Changing a minibinder for a mycobacterial membrane protein, step by step

The target is a conserved membrane family protein from Mycobacteroides abscessus, possibly just one domain of it: MSPKGAPKLPSFAPKHVVYMVFGESAGTGTLTYLDVDSRPHRVDFTTLPWTHEEVTTRTSMLANLMAQSTGDELGCRIIVNGEVRDEQVQSREQGSVACKVKSA

The starting binder is an 88-residue miniprotein: PSEEFKAVAQQILRLLPPDQAEEFQRIIEKVIKTLSDPQLEQLAAMLSVFHDQIQEAAKRGSKNADELLKNIIDTVKDYPEIQAEEEG

This is the structural model for those sequences.
Amino acid sequence: MSPKGAPKLPSFAPKHVVYMVFGESAGTGTLTYLDVDSRPHRVDFTTLPWTHEEVTTRTSMLANLMAQSTGDELGCRIIVNGEVRDEQVQSREQGSVACKVKSA
Amino acid sequence: PSEEFKAVAQQILRLLPPDQAEEFQRIIEKVIKTLSDPQLEQLAAMLSVFHDQIQEAAKRGSKNADELLKNIIDTVKDYPEIQAEEEG
């Protein structure tokens, strides 16, 4: 709280953190993501892409997403306010992929 | 709460190669010294869910499961109160 007298308030516009899991050949699988309160959620998927949005007014959020599937070319992506902050693709069959943004 | 966290952390340690296990052990010690009981409960719950996903991946023979393990270690390192200590 050192900058007490800052006259410009930070934007209170909601921060939109979008998780994506994708891959045309990835098949079925399981993913886990962290919500705005750092609580883990597991999702089983049979179709992709999977998209989920977390909305927060906090200054930061620990964004974490991991997935595994039966197929190949499984990918993950974390988008913060329209900007891609992390993206990973695993080319091997039955692969695992993880994306994170430590101060989203 | 500390024992619950230690129990799940030990399960994850058993999955790690020696060099990563040494790093994670140091992180575990820092977490126990730094976090309050409610924070330890939250982290233990998070690690339990991550551990279950890794166990499912191993059971299915998933490739690159070590990437999930790395993600877990990094997530613990990046927990806000642990990360805040790095700047002093």

All structures and binding outcomes here are computed predictions, not measurements.

The first step is Q53D, in helix 3 of the binder. This variant is predicted to bind far less tightly than the parent sequence. The glutamine hydrogen bonds to the target's T32 and the backbone of T30, and rests against M66. With aspartate, no reliable complex emerges. A shorter side chain that cannot donate hydrogen bonds is probably a poor stand-in here, and Q53 stays.

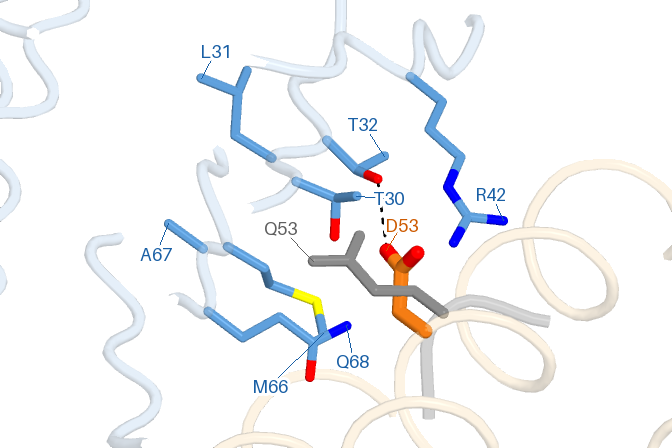
Q53D near target T30, T32 and M66, with the old side chain gray, the new one orange and target residues blue. Throughout, dashed lines are the polar contacts of just the one model drawn; a bond that most other predictions lack is treated as absent in the text.

Next is M46Y, in the same helix. On this prediction, it would make binding much weaker. The methionine lies against the target's L34, whereas the tyrosine variant has no dependable placement on the target. A rigid ring may be too bulky for this hydrophobic spot. The substitution is dropped.

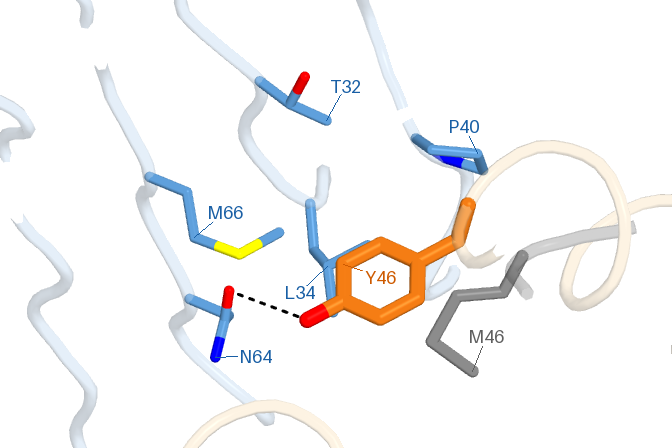
M46Y with target T32, L34 and P40.

K70E reverses a charge in helix 4, and predicted binding remains comparable. The lysine sits close to the target's K100, another positive charge. Glutamate removes that pairing but finds no lasting partner, while the binder's S62 picks up hydrogen bonds to target Q94 and S96. The repulsion apparently costs little, and the parent sequence keeps K70.

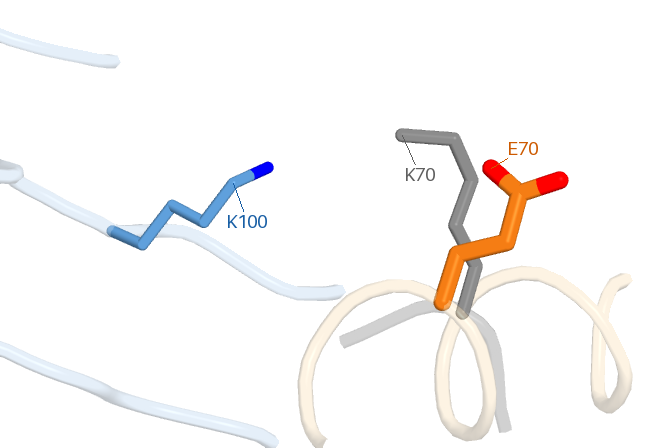
K70E beside target K100.

Under A57Y, back in helix 3, modelled binding is severely impaired. The alanine only grazes the target's Q68, and the tyrosine variant gives no trustworthy complex. A light contact need not mean spare room: alanine may suit this position because it is small. A57 is retained.

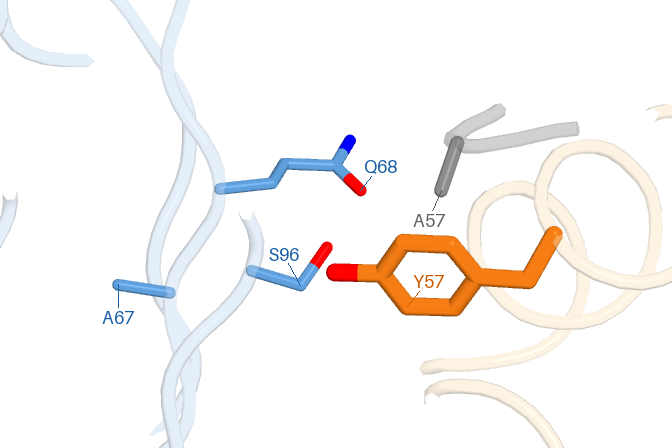
A57Y near target A67, Q68 and S96, with the variant laid onto the earlier design's pose.

The A45S variant, also altered in helix 3, is expected to bind less tightly than the parent sequence. Alanine and serine both just brush the target's P40, so the local contact does not explain the loss. Farther away, the binder's F50 loses target L34, and its K63 loses packing on Q94 and a backbone bond to S96, although S62 gains a bond to Q94. Serine's lower helix propensity might contribute. It is not kept.

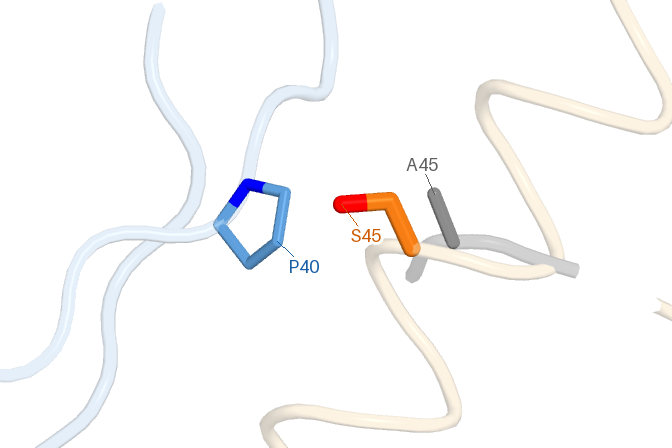
A45S next to target P40.

D78M, in helix 4, would make binding much weaker on this prediction. The aspartate lies against the target's K102, and with methionine the binder finds no convincing position. Although no salt bridge is seen in the parent sequence, an acid plausibly suits this lysine-bearing patch better than a hydrophobic chain. D78 stays.

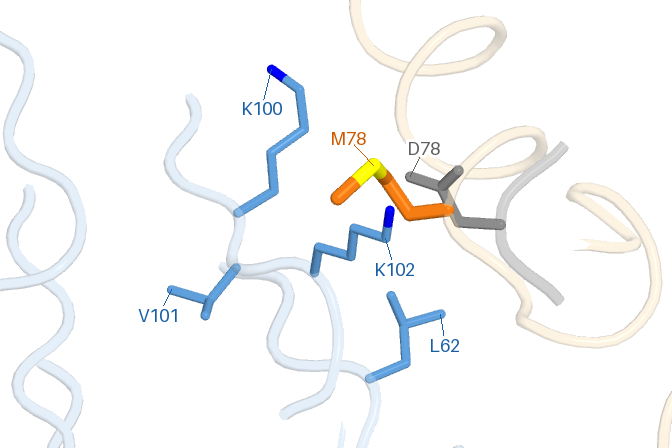
D78M with target L62, K100 and K102.

The next step combines V49G, F50R and I54F in helix 3. Computed binding deteriorates sharply. In the parent sequence, V49 meets the target's P40, F50 covers T32, L34 and M66, and I54 lightly touches M66. The variant yields no credible complex. Glycine could loosen the helix, arginine could bury a charge and phenylalanine could crowd its neighbors, but these effects cannot be separated. All three are discarded.

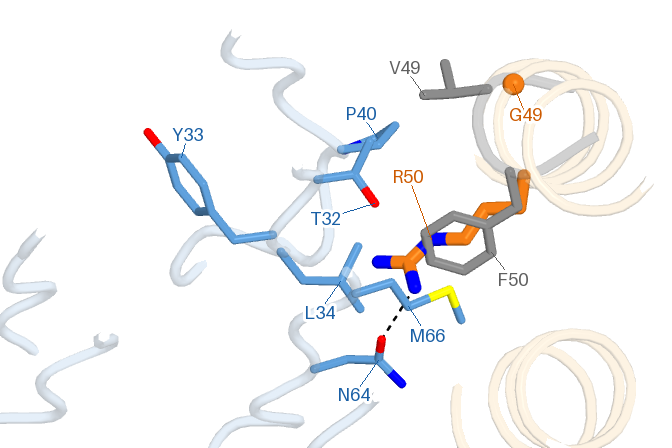
F50R and V49G near target T32, L34, P40 and M66.

Under M46I and F50Q in helix 3, together with I72V in helix 4, predicted binding is greatly improved. Isoleucine keeps the methionine's contact with target L34 and adds S38. Glutamine gives up the phenylalanine's contacts with T32 and L34, stays against M66 and hydrogen bonds to the target's N64. Neither residue at binder position 72 makes steady contact. Meanwhile, the binder's Q53 gains packing on target T30 and L31 and a bond to the T32 backbone.

Trading a ring for an amide may suit a surface where hydrophobic and polar residues mix, though no single substitution can take the credit. This variant becomes the parent sequence.

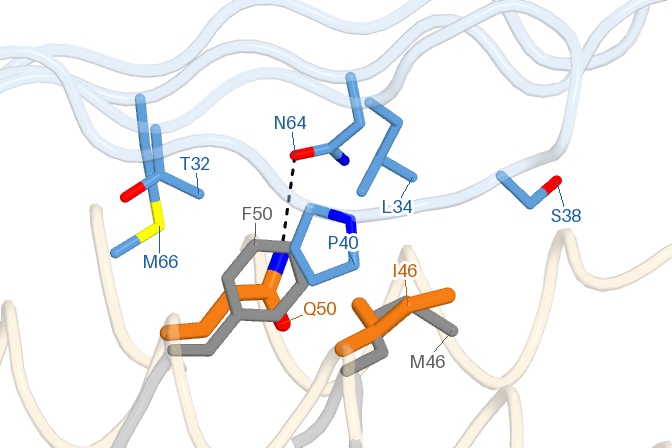
F50Q and M46I with target L34, S38, N64 and M66.

The L68W variant, changed in helix 4, is predicted to bind less tightly than this parent sequence. Leucine rests on the target's M66 and S96. Tryptophan keeps both, extends to A67 and Q68, and hydrogen bonds to the V97 backbone. However, the binder's Q53 loses its packing on T30 and its bond to the T32 backbone, and A57 comes away from target Q68. The large ring seems to win its contacts at the expense of helix 3, so leucine stays.

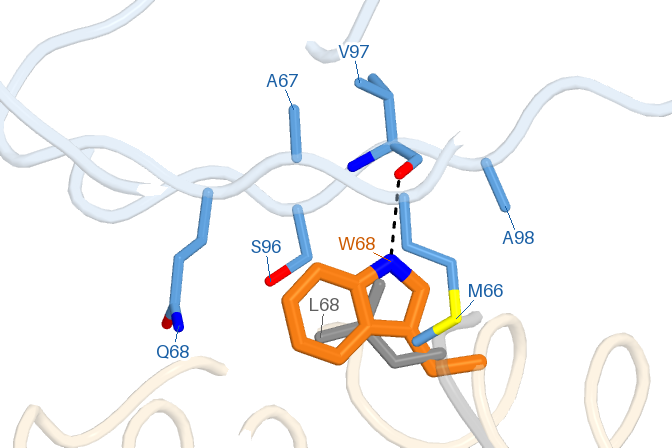
L68W among target M66, A67, Q68, S96 and V97.

S62R lies in the binder's loop between helices 3 and 4. On this prediction, it would make binding stronger. Serine bonds only to the backbone of target Q94. Arginine hydrogen bonds to Q68, Q94 and the S69 backbone, and lies along those residues and T70, while the binder's A57 loses its packing on Q68. Arginine's reach and ability to donate several hydrogen bonds likely suit this polar patch. S62R joins the parent sequence.

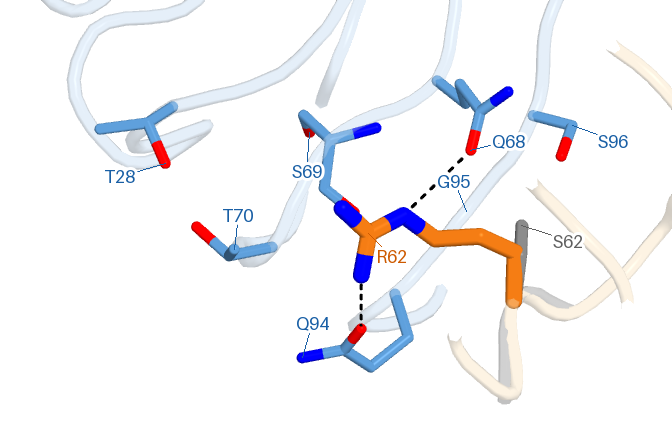
S62R with target Q68, S69, T70 and Q94.

After Q42Y in helix 3 and R62T and K63N in the loop, modelled binding deteriorates badly. Tyrosine trades the glutamine's contacts with the target's D37 backbone and S38 for a hydrogen bond to R39. Threonine touches Q94 and G95 but has none of the arginine's hydrogen bonds. The lysine at 63 leans on target R92 and bonds through its backbone to Q94 and S96, whereas asparagine only skims R92 and Q94. The loop's lost grip is a plausible cause, though the substitutions are not tested separately. None is carried forward.

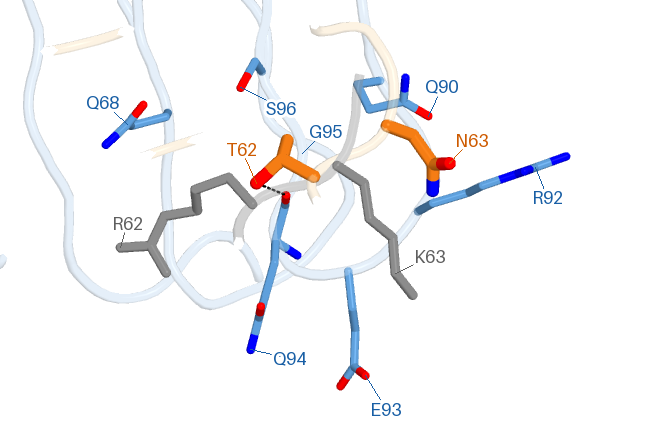
R62T and K63N near target Q68, R92, Q94, G95 and S96.

With V49Y, in helix 3, binding is predicted to improve. Valine reaches only the target's P40, while tyrosine spreads across T32, P40, H41 and R42. Nearby, the binder's Q53 exchanges its bond to the T30 backbone for bonds to the T30 side chain and L31 backbone, and settles against T32. This part of the target appears to have room for a broad ring with a polar tip. The parent sequence now includes Y49.

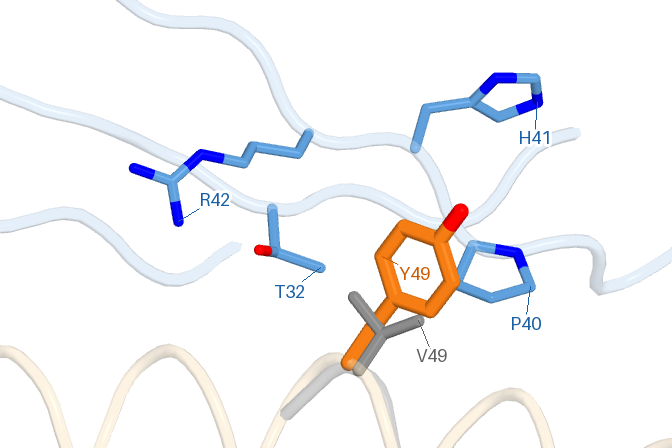
V49Y with target T32, P40, H41 and R42.

A variant combining Y49F with A65E and L68M in helix 4 is expected to bind far less tightly than the parent sequence. Phenylalanine touches the same target residues as tyrosine, and methionine the same as leucine. Glutamate loses the alanine's faint contact with target S96. The binder's Q53 regains the T30 backbone but loses its packing on T32 and its bonds to the L31 backbone and Q68. These shifts hardly account for so large a drop, and the missing tyrosine hydroxyl cannot be singled out. The set is rejected.

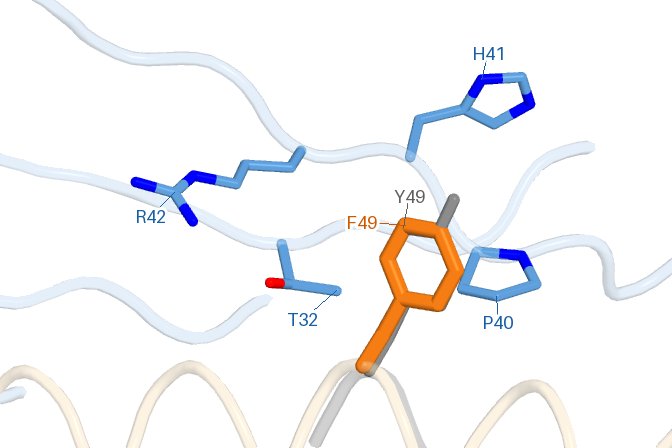
Y49F beside target T32, P40, H41 and R42.

Q53D comes up again, now in the current parent sequence. On this prediction, it would make binding much weaker. The glutamine by now hydrogen bonds to target T30, L31, T32 and Q68 and rests on M66. Aspartate keeps bonds to T32 and Q68 and forms a salt bridge with R42, but loses T30, L31 and M66. The binder's R62 also lets go of target Q68 and the S69 backbone. The salt bridge and some new loop contacts apparently cannot replace the glutamine's network, so Q53 remains.

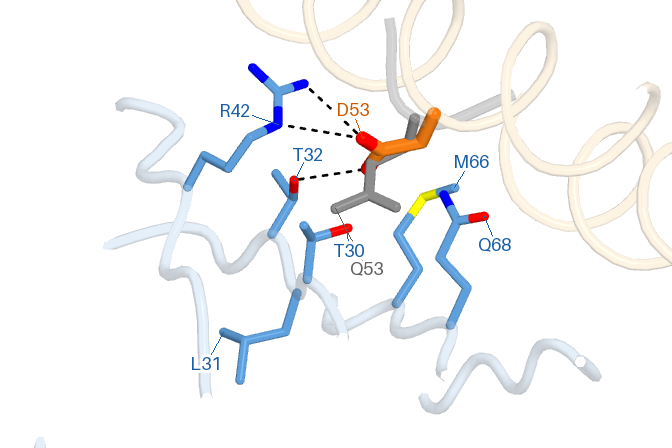
Q53D among target T30, L31, T32, R42, M66 and Q68.

The following step makes L68V and N71H in helix 4 and Y79Q in the loop after it. Computed binding deteriorates steeply. Valine still meets target M66 and S96. Histidine keeps the asparagine's bond to target N64 and its packing on M66 and A98, and adds K100. Glutamine, like tyrosine, scarcely touches target L62. Elsewhere, the binder's D78 gains a salt bridge to K100, but its Q53 loses contacts with T32 and Q68, and its E56 leaves Q68. The contacts point to no clear culprit, and the parent sequence is unchanged.

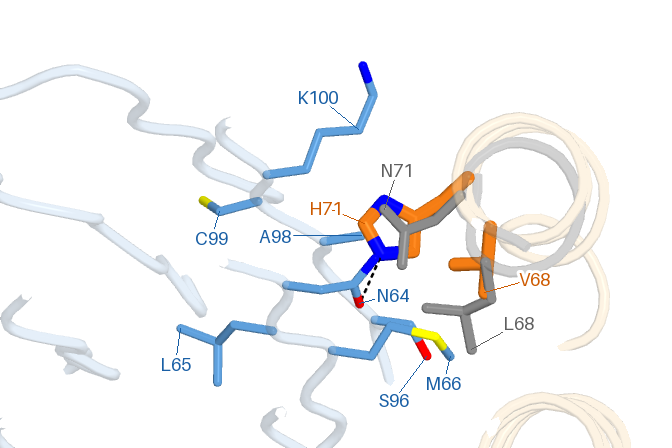
N71H and L68V with target N64, M66, S96, A98 and K100.

Under Y79N alone, predicted binding is strongly impaired. The tyrosine's marginal contact with target L62 disappears, which seems too little to explain the result. The binder's distant Q53 again rearranges, losing its packing on T32 and its bonds to the L31 backbone and Q68 while gaining others. Both variants that replace Y79 fare poorly, so the ring may support the binder's own shape. Tyrosine stays.

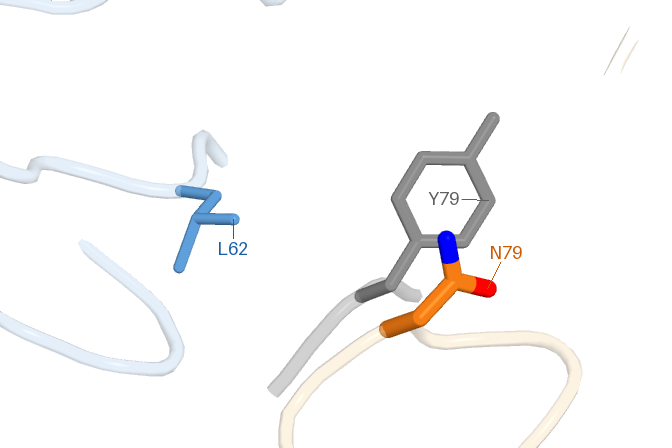
Y79N near target L62.

The Q83K variant, altered in helix 5, is predicted to bind about as tightly as the parent sequence. Glutamine lies against target K102 and hydrogen bonds to S103. Lysine also lies against K102 and bonds to its backbone instead. This looks like an even exchange at the edge of the interface, and Q83 is retained.

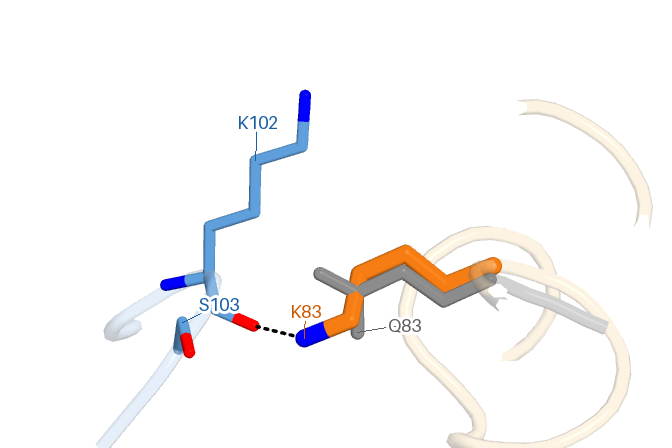
Q83K with target K102 and S103.

The best design overall carries M46I, V49Y, F50Q, S62R and I72V. It has a confidently modelled interface and is predicted to bind far better than the starting binder: PSEEFKAVAQQILRLLPPDQAEEFQRIIEKVIKTLSDPQLEQLAAILSYQHDQIQEAAKRGRKNADELLKNVIDTVKDYPEIQAEEEG

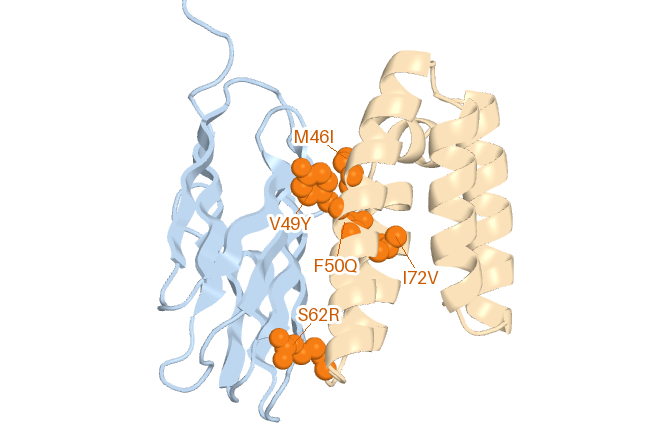
The final complex, with the target pale blue, the binder pale orange and side chains that differ from the start shown as orange spheres.

For this target, the predictions favor a binder whose helix 3 lays a mix of polar and hydrophobic side chains across the strands. Glutamine at 53 is central, bonding to target T30, L31, T32 and Q68. Around it, they favor tyrosine at 49 over target P40 to R42, and alanines at 45 and 57. A compact hydrophobe at 46 against target L34 and glutamine at 50 bonding to target N64 are supported as part of a set with V72.

In the binder's loop, they favor arginine at 62 reaching target Q68, S69 and Q94, with the backbone of K63 paired to Q94 and S96. Helix 4 does best with leucine at 68 on target M66, asparagine at 71 facing target N64, and an acid at 78 by K102, followed by tyrosine at 79. Binder positions 70 and 83 tolerate the changes tried.

The predictions argue against large rings at binder positions 46, 57 and 68, aspartate at 53, serine at 45, methionine at 78 and asparagine at 79. They also caution against judging a substitution by its new contacts alone, since these can come at the cost of the network around Q53.